Our target is the Thiamine S protein from Desulfovibrionaceae: MSQSVAVTVRALATLARHAPPDGRLVLPAGATAGDAAALLGLDWAAIGTVLVDGRPADQNTRLGPGDTVSFVPPITGG

We start from this antibody Fv, with VH and VL each numbered sequentially: VH: EVHLQQSGPELVKPGASVKMSCKTSGYDSDFFVIHWMKQSHGKSLEWIGGIIPEFGLTTYNQKFKVRATLTVGRSSSTAYMDLRSLTSEDSAVYYCVRTDETDETLDAVWGAGTTVTVSS VL: DIVLTQSPGSLTVSLGQRATISCRASESLLHHGLNELHWYQQKPGQSPKLLIYRASNLSFGIPARFNGSGSGTDFALTINPVEADDVATYFCQQEKSVPITFGGGTKLEIK

Predicted complex (target, then binder):
């Protein structure tokens, strides 16, 4: 029994090199936005805002099938 | 090519508010930030804040946070800054700046500025 | 707030000479291996124009006689050779942390 979820990932601006080539990421069921970032090599400290389906989220937000996760850098460095 | 059109000059009395606009046009990337900068005559620049139009996300310089509000009009490709409780210290040119940034490059396009004069 | 200290405040050079403008940051501007320090040129009556981003990269369309150098806390903008069109005020600007801050500016004049 495979327990996985497929999500769309956008890694924006200075984070863009971390995005998967086709924007798709498959994760274990129960995975969070933090787990997605870690898999993609994103340092959570480099992320300003995370959105899941356009709504504010955090590193503990669980992801569902078909969700769009957007990793947005801070306005400015940091 | 990206162009920024800023609203015209404002002459106001102390205590008033102004709302200035910054309309973007031309070829757009999928993601960009609009910053607002203040420059008093003969001085350097101060960053007021920035907005990510796609998401409506804002970050403010704490110096301006109480008096400044950044918004966007989605369908009009226009960013706005509302600056309140003006004093003579607010007389300046206010620029909007569009930045398109990646881990390799930075592009910055500046508007021509909106001159605000606060006088009694 | 990160303070950027530019020197000199003004600089007068002859056409064809080298001009060097210094910017020192109150803390390192390295962020994930990138120096988040930019240089702007502002001619009288005009809005600023980006010259150099991330310490040493020429912005599109900027002539190679403009050169940025430095890392961490100490940065320089060099103009060589100086041309008449370079009469302007030059600002460094950091993008490492909120609030974004600018140096006090350096006025370049030609004698």
């Amino acid at each position: 029994m495979s327990q996985s979820v497929a999500v769309t990932v956008r890694a924006l601006a200075t984070l863009a090199r971390h995005a998967p080539p086709d924007g798709r990421l498959v994760l274990p069921a129960g995975a969070t936005a933090g787990d997605a970032a870690a898999l993609l090599g994103l340092d959570w400290a480099a992320i300003g805002t995370v959105l899941v389906d356009g709504r504010p989220a955090d590193q503990n937000t669980r992801l569902g099938p078909g969700d769009t996760v957007s990793f947005v850098p801070p306005i400015t460095g940091g | 090519e990206v162009h920024l059109q800023q609203s015209g000059p404002e002459l106001v009395k102390p205590g008033a508010s102004v709302k200035m606009s910054c309309k973007t046009s031309g070829y757009d990337s999928d993601f960009f930030v609009i910053h607002w900068m203040k420059q008093s005559h003969g001085k350097s620049l101060e960053w007021i804040g920035g907005i990510i139009p796609e998401f409506g996300l804002t970050t403010y310089n704490q110096k301006f946070k109480v008096r400044a509000t950044l918004t966007v009009g989605r369908s009009s490709s226009t960013a706005y800054m509302d600056l309140r409780s003006l004093t003579s210290e607010d007389s300046a040119v206010y620029y909007c700046v569009r930045t398109d940034e990646t881990d390799e490059t930075l592009d910055a396009v500046w508007g021509a500025g909106t001159t605000v004069t606060v006088s009694s | 707030d990160i303070v950027l200290t530019q020197s000199p405040g003004s600089l007068t050079v002859s056409l064809g000479q080298r001009a060097t403008i210094s910017c020192r940051a109150s803390e390192s501007l390295l962020h994930h291996g990138l120096n988040e320090l930019h240089w702007y040129q502002q001619k009288p009556g005009q809005s600023p124009k980006l010259l150099i981003y991330r310490a040493s990269n020429l912005s599109f369309g900027i002539p190679a006689r403009f050169n940025g150098s430095g890392s961490g806390t100490d940065f320089a903008l060099t103009i060589n050779p100086v041309e008449a069109d370079d009469v302007a005020t030059y600002f460094c600007q950091q993008e490492k942390s909120v609030p974004i801050t600018f140096g006090g500016g350096t006025k370049l004049e030609i004698k």

The structures here are computed rather than measured, so take every effect on binding as a prediction.

## VH T59I/VL I100T

In the model, VH T59I/VL I100T appears to impair binding severely. In the starting design, our baseline, VH T59 rests against target I75, and VL I100 against target T76. With both swaps, the antibody has no reliable placement on the target. We can't yet say which swap is responsible, and we keep neither.

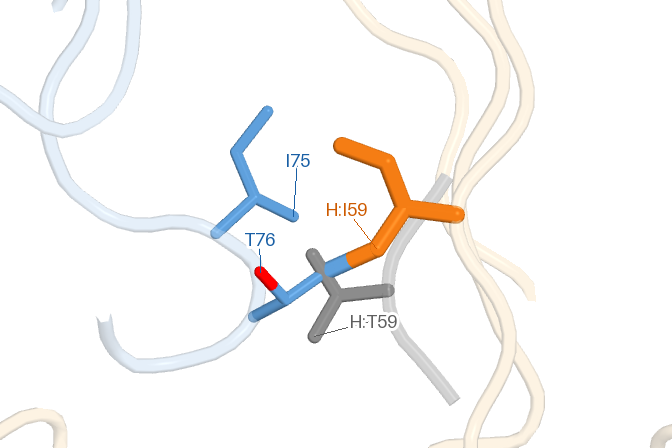
VH T59I beside target I75 and T76, with the old side chain in gray, the new one in orange and the target's residues in blue. These views use one predicted model apiece and draw its polar contacts as dashes; the text follows the consensus of the predictions, so the two can differ.

## VL V98D

The predicted grip of the VL V98D mutant tightens, and it becomes the baseline. Aspartate lies against target T76, just as valine does. Nearby, the framework residue VH W47 now meets T76 too, while VL H31 loses its packing and hydrogen bond with target G78. Perhaps the target's tail settles more comfortably around T76, but the contacts don't show why an acid helps.

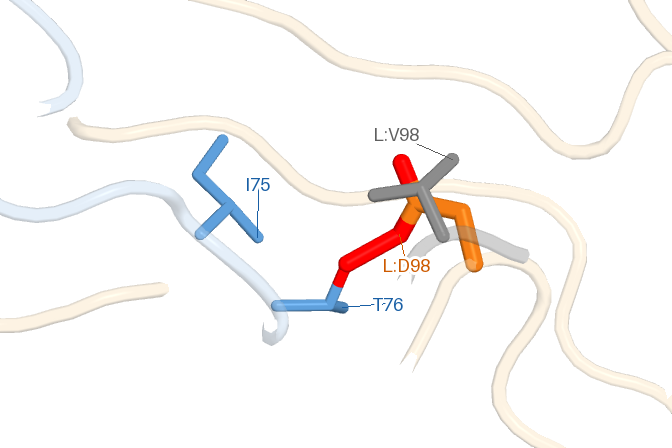
VL V98D with target I75 and T76.

## VH D30S

According to the prediction, VH D30S binds about as well as the baseline. Neither aspartate nor serine makes a lasting contact with the target from this spot in CDR-H1, so the charge seems to matter little. We stay with aspartate.

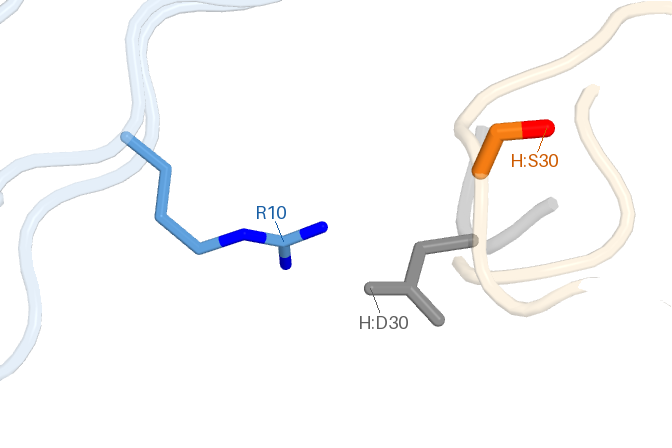
VH D30S with target R10.

## VH D30W

For VH D30W, the computed effect on binding is strongly unfavorable. The aspartate has no steady contact to lose, yet with tryptophan the complex has no dependable arrangement. Since serine is tolerated, bulk is the likelier problem: a large ring may disturb the loop next to VH F31, which does touch the target. The baseline stands.

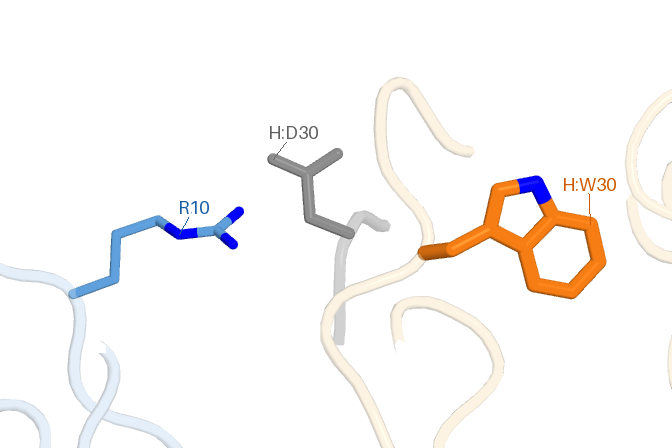
VH D30W with target R10.

## VH I52P/T59P

Here's what VH I52P/T59P does to this binder: it sharply lowers predicted affinity. In the baseline, both CDR-H2 residues press against target I75, whereas the mutant can't be placed with confidence. Proline restricts the backbone and removes an amide hydrogen, so either swap might distort the surface that receives I75. We drop both.

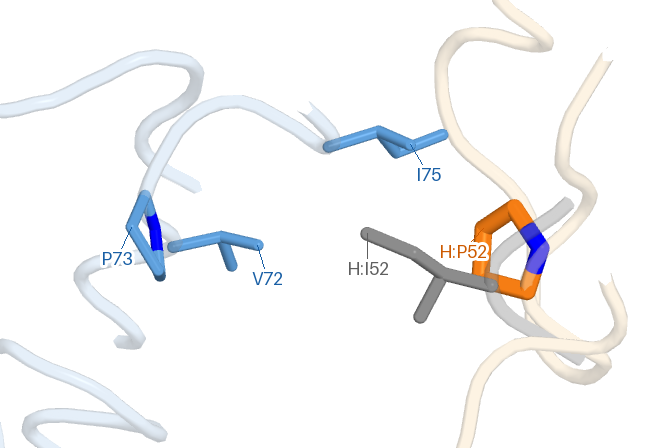
VH I52P, laid onto the earlier design's pose, with target V72, P73 and I75.

## VH F31Y/L57I

VH F31Y/L57I appears to improve modeled binding, and we carry both swaps forward. Like phenylalanine, tyrosine at VH 31 covers the nonpolar patch of target L12, A13 and V72. Like leucine, isoleucine at VH 57 sits against target T49.

So the partners stay the same, while one side chain gains a hydroxyl and the other branches closer to the backbone. A finer fit is plausible, but we can't credit either swap alone.

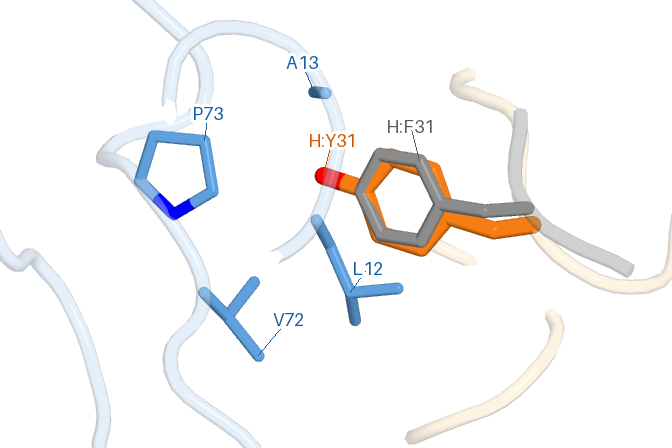
VH F31Y with target L12, A13, V72 and P73.

## VH T59I

With VH T59I by itself, the predicted grip loosens dramatically. Threonine packs against target I75, but the isoleucine mutant finds no convincing way to sit on the target. Both residues branch at the beta carbon, which suggests that threonine's hydroxyl or smaller size matters. This swap could be enough to explain our first mutant, leaving the effect of VL I100T unknown. We keep threonine.

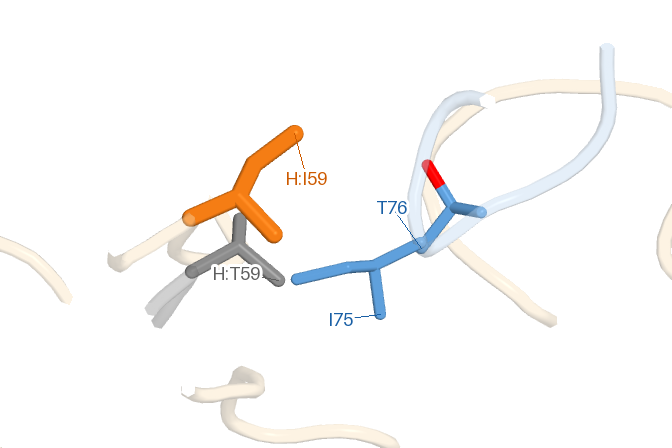
VH T59I with target I75 and T76.

## VH Y31N/I52L

The prediction has VH Y31N/I52L binding far worse than the baseline. Asparagine at VH 31 still meets target L12 and A13 but loses V72. At VH 52, isoleucine's packing against target I75 gives way to a leucine that only grazes V72 and I75. Both swaps seem to thin the cover over nonpolar surface, though we can't divide the cost between them. Neither stays.

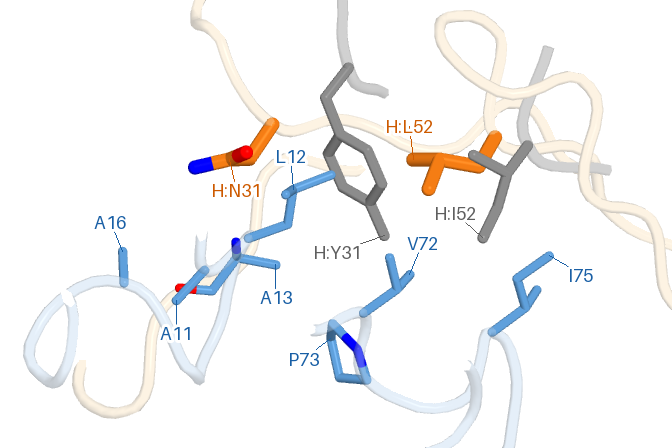
VH Y31N/I52L with target residues including L12, A13, V72 and I75.

## VH Y31E/E54D

The computed verdict on VH Y31E/E54D is strongly unfavorable for binding. Glutamate at VH 31 keeps target L12 but gives up A13 and V72. Aspartate at VH 54 has the same charge as glutamate, yet the salt bridge to target R10 disappears, presumably because the side chain is too short. VH I57 picks up target V72, apparently too little to compensate. Either loss could matter, and we leave the baseline alone.

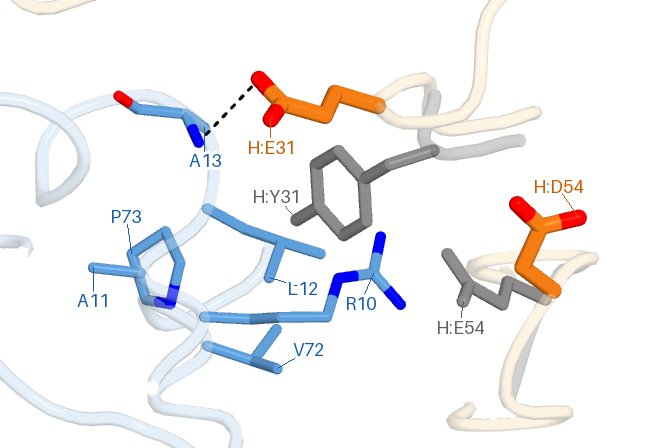
VH Y31E/E54D with target residues including R10, L12, A13 and V72.

## VH G50Y

What does VH G50Y do to this binder? It greatly lowers the expected affinity. Glycine just brushes target I75, and with tyrosine there is no trustworthy bound arrangement to inspect. A reasonable inference is that glycine leaves room for I75 and a ring crowds it out. Glycine stays.

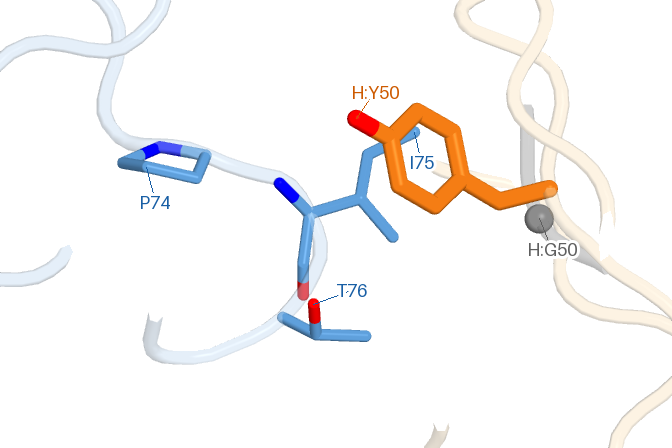
VH G50Y, laid onto the earlier design's pose, with target P74, I75 and T76.

## VH D103K

VH D103K appears to impair binding in the model. This CDR-H3 aspartate packs against target T14 and R17 and forms a salt bridge with the arginine. Lysine still touches R17, but it loses T14 and puts one positive charge beside another. Trading attraction for repulsion is the likely cost, so we set this swap aside.

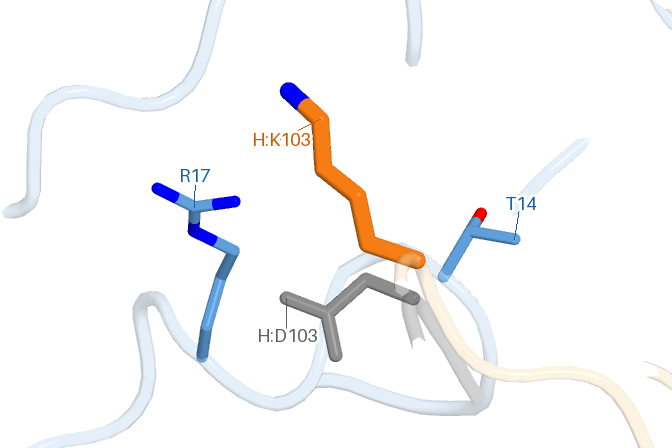
VH D103K with target T14 and R17.

## VH I57Y

The modeled grip of the VH I57Y mutant loosens a great deal. Tyrosine keeps isoleucine's contact with target T49 and even reaches target I75, so the contacts alone don't explain the drop. The ring may intrude on the way I75 fits against CDR-H2. Notice that touching more of the target is no guarantee of a better design. We keep isoleucine.

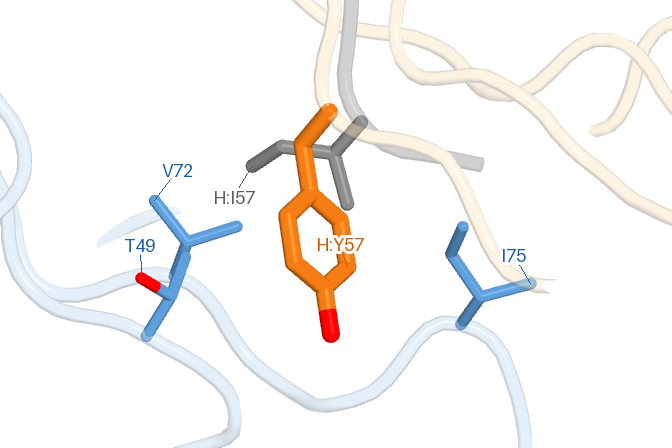
VH I57Y with target T49, V72 and I75.

## VH D103E

According to the prediction, VH D103E binds better than the baseline, and it takes over that role. Glutamate retains the packing and salt bridge with target R17, though it no longer packs against target T14. Its extra methylene may let the charges meet at a more comfortable angle. Lysine loses T14 as well, with the opposite outcome, which points to charge as the deciding feature.

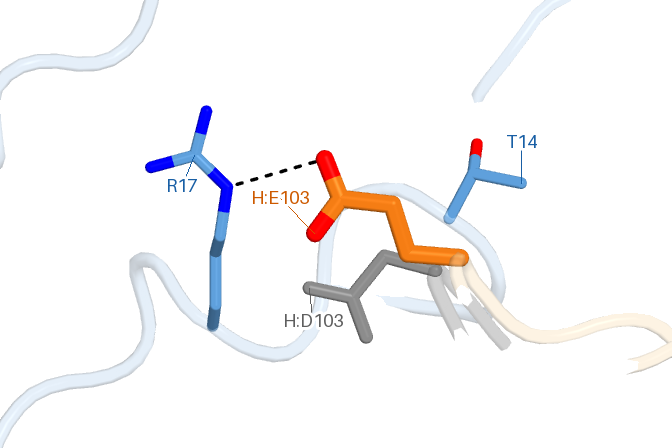
VH D103E with target T14 and R17.

## VL D98F

For VL D98F, the predicted effect is heavily against binding. In the current baseline, aspartate only skims target T76 and G78, while phenylalanine packs against T76. That closer contact doesn't account for the loss. Since aspartate outperforms both valine and phenylalanine, this position may prefer a small polar group to a greasy one. Aspartate remains.

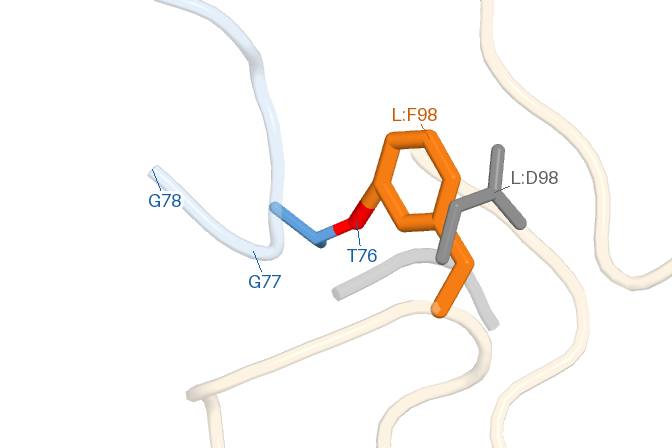
VL D98F with target T76, G77 and G78.

## VH E54F/T102S

Here's what VH E54F/T102S does: it lowers computed affinity. At VH 54, the salt bridge to target R10 becomes a glancing touch from phenylalanine. At VH 102, serine brushes target A13 and T14 much as threonine does. Elsewhere, VH Y31 gains target P73 and VH I57 gains target V72. The missing salt bridge is the natural suspect, although the paired swaps can't establish that. We adopt neither.

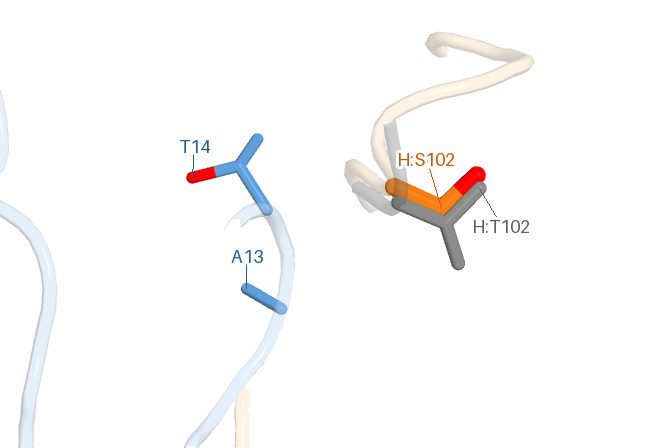
VH T102S with target A13 and T14.

## VH Y31W/VL H31Y

VH Y31W/VL H31Y appears to weaken predicted binding. On VH, tryptophan keeps target L12, A13 and V72 and adds P73. On VL, tyrosine keeps histidine's contact with target G77 and adds G78. Again, broader contact fails to explain the outcome. One or both larger rings may fit awkwardly, and the baseline holds.

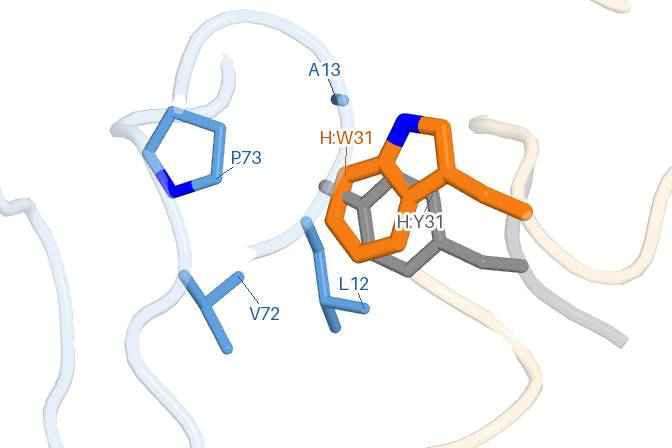
VH Y31W with target L12, A13, V72 and P73.

## What this target wants

Our best design carries VH F31Y/L57I/D103E and VL V98D: VH: EVHLQQSGPELVKPGASVKMSCKTSGYDSDYFVIHWMKQSHGKSLEWIGGIIPEFGITTYNQKFKVRATLTVGRSSSTAYMDLRSLTSEDSAVYYCVRTDETEETLDAVWGAGTTVTVSS VL: DIVLTQSPGSLTVSLGQRATISCRASESLLHHGLNELHWYQQKPGQSPKLLIYRASNLSFGIPARFNGSGSGTDFALTINPVEADDVATYFCQQEKSDPITFGGGTKLEIK

It is predicted to bind far better than the starting design, with moderate confidence in the modeled interface.

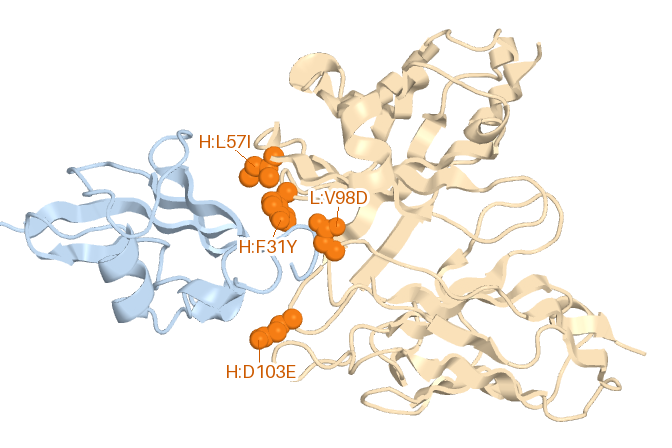
The whole final complex, with the target in pale blue, the binder in pale orange and the side chains that differ from the start as orange spheres.

So what do the predictions favor? First, aromatic cover for the nonpolar patch around target L12 and V72, supplied by VH Y31 and F55. Mutants with asparagine, glutamate or tryptophan at VH 31 all fare worse, though each carries a second swap.

Second, they favor a close, uncrowded fit around target I75. VH V33, I52 and T59 pack against it, VH G50 seems to leave it room, and the aliphatic VH I57 rests on target T49 nearby. Along the tail, VH W47 and VL I100 hold target T76, while VL H31 and the backbone of VL K96 meet target G77. At VL 98, aspartate is the best of the residues tried.

Third, they favor acids that can reach the target's arginines: glutamate at VH 103 for R17 and, on less direct evidence, glutamate at VH 54 for R10.

Finally, the predictions argue against a positive charge facing target R17, isoleucine at VH 59, and paired prolines in CDR-H2. They also disfavor large rings at VH 30, 50 and 57 and at VL 98. Against this target, the predicted gains come from modest changes in size that preserve the central packing and the salt bridges.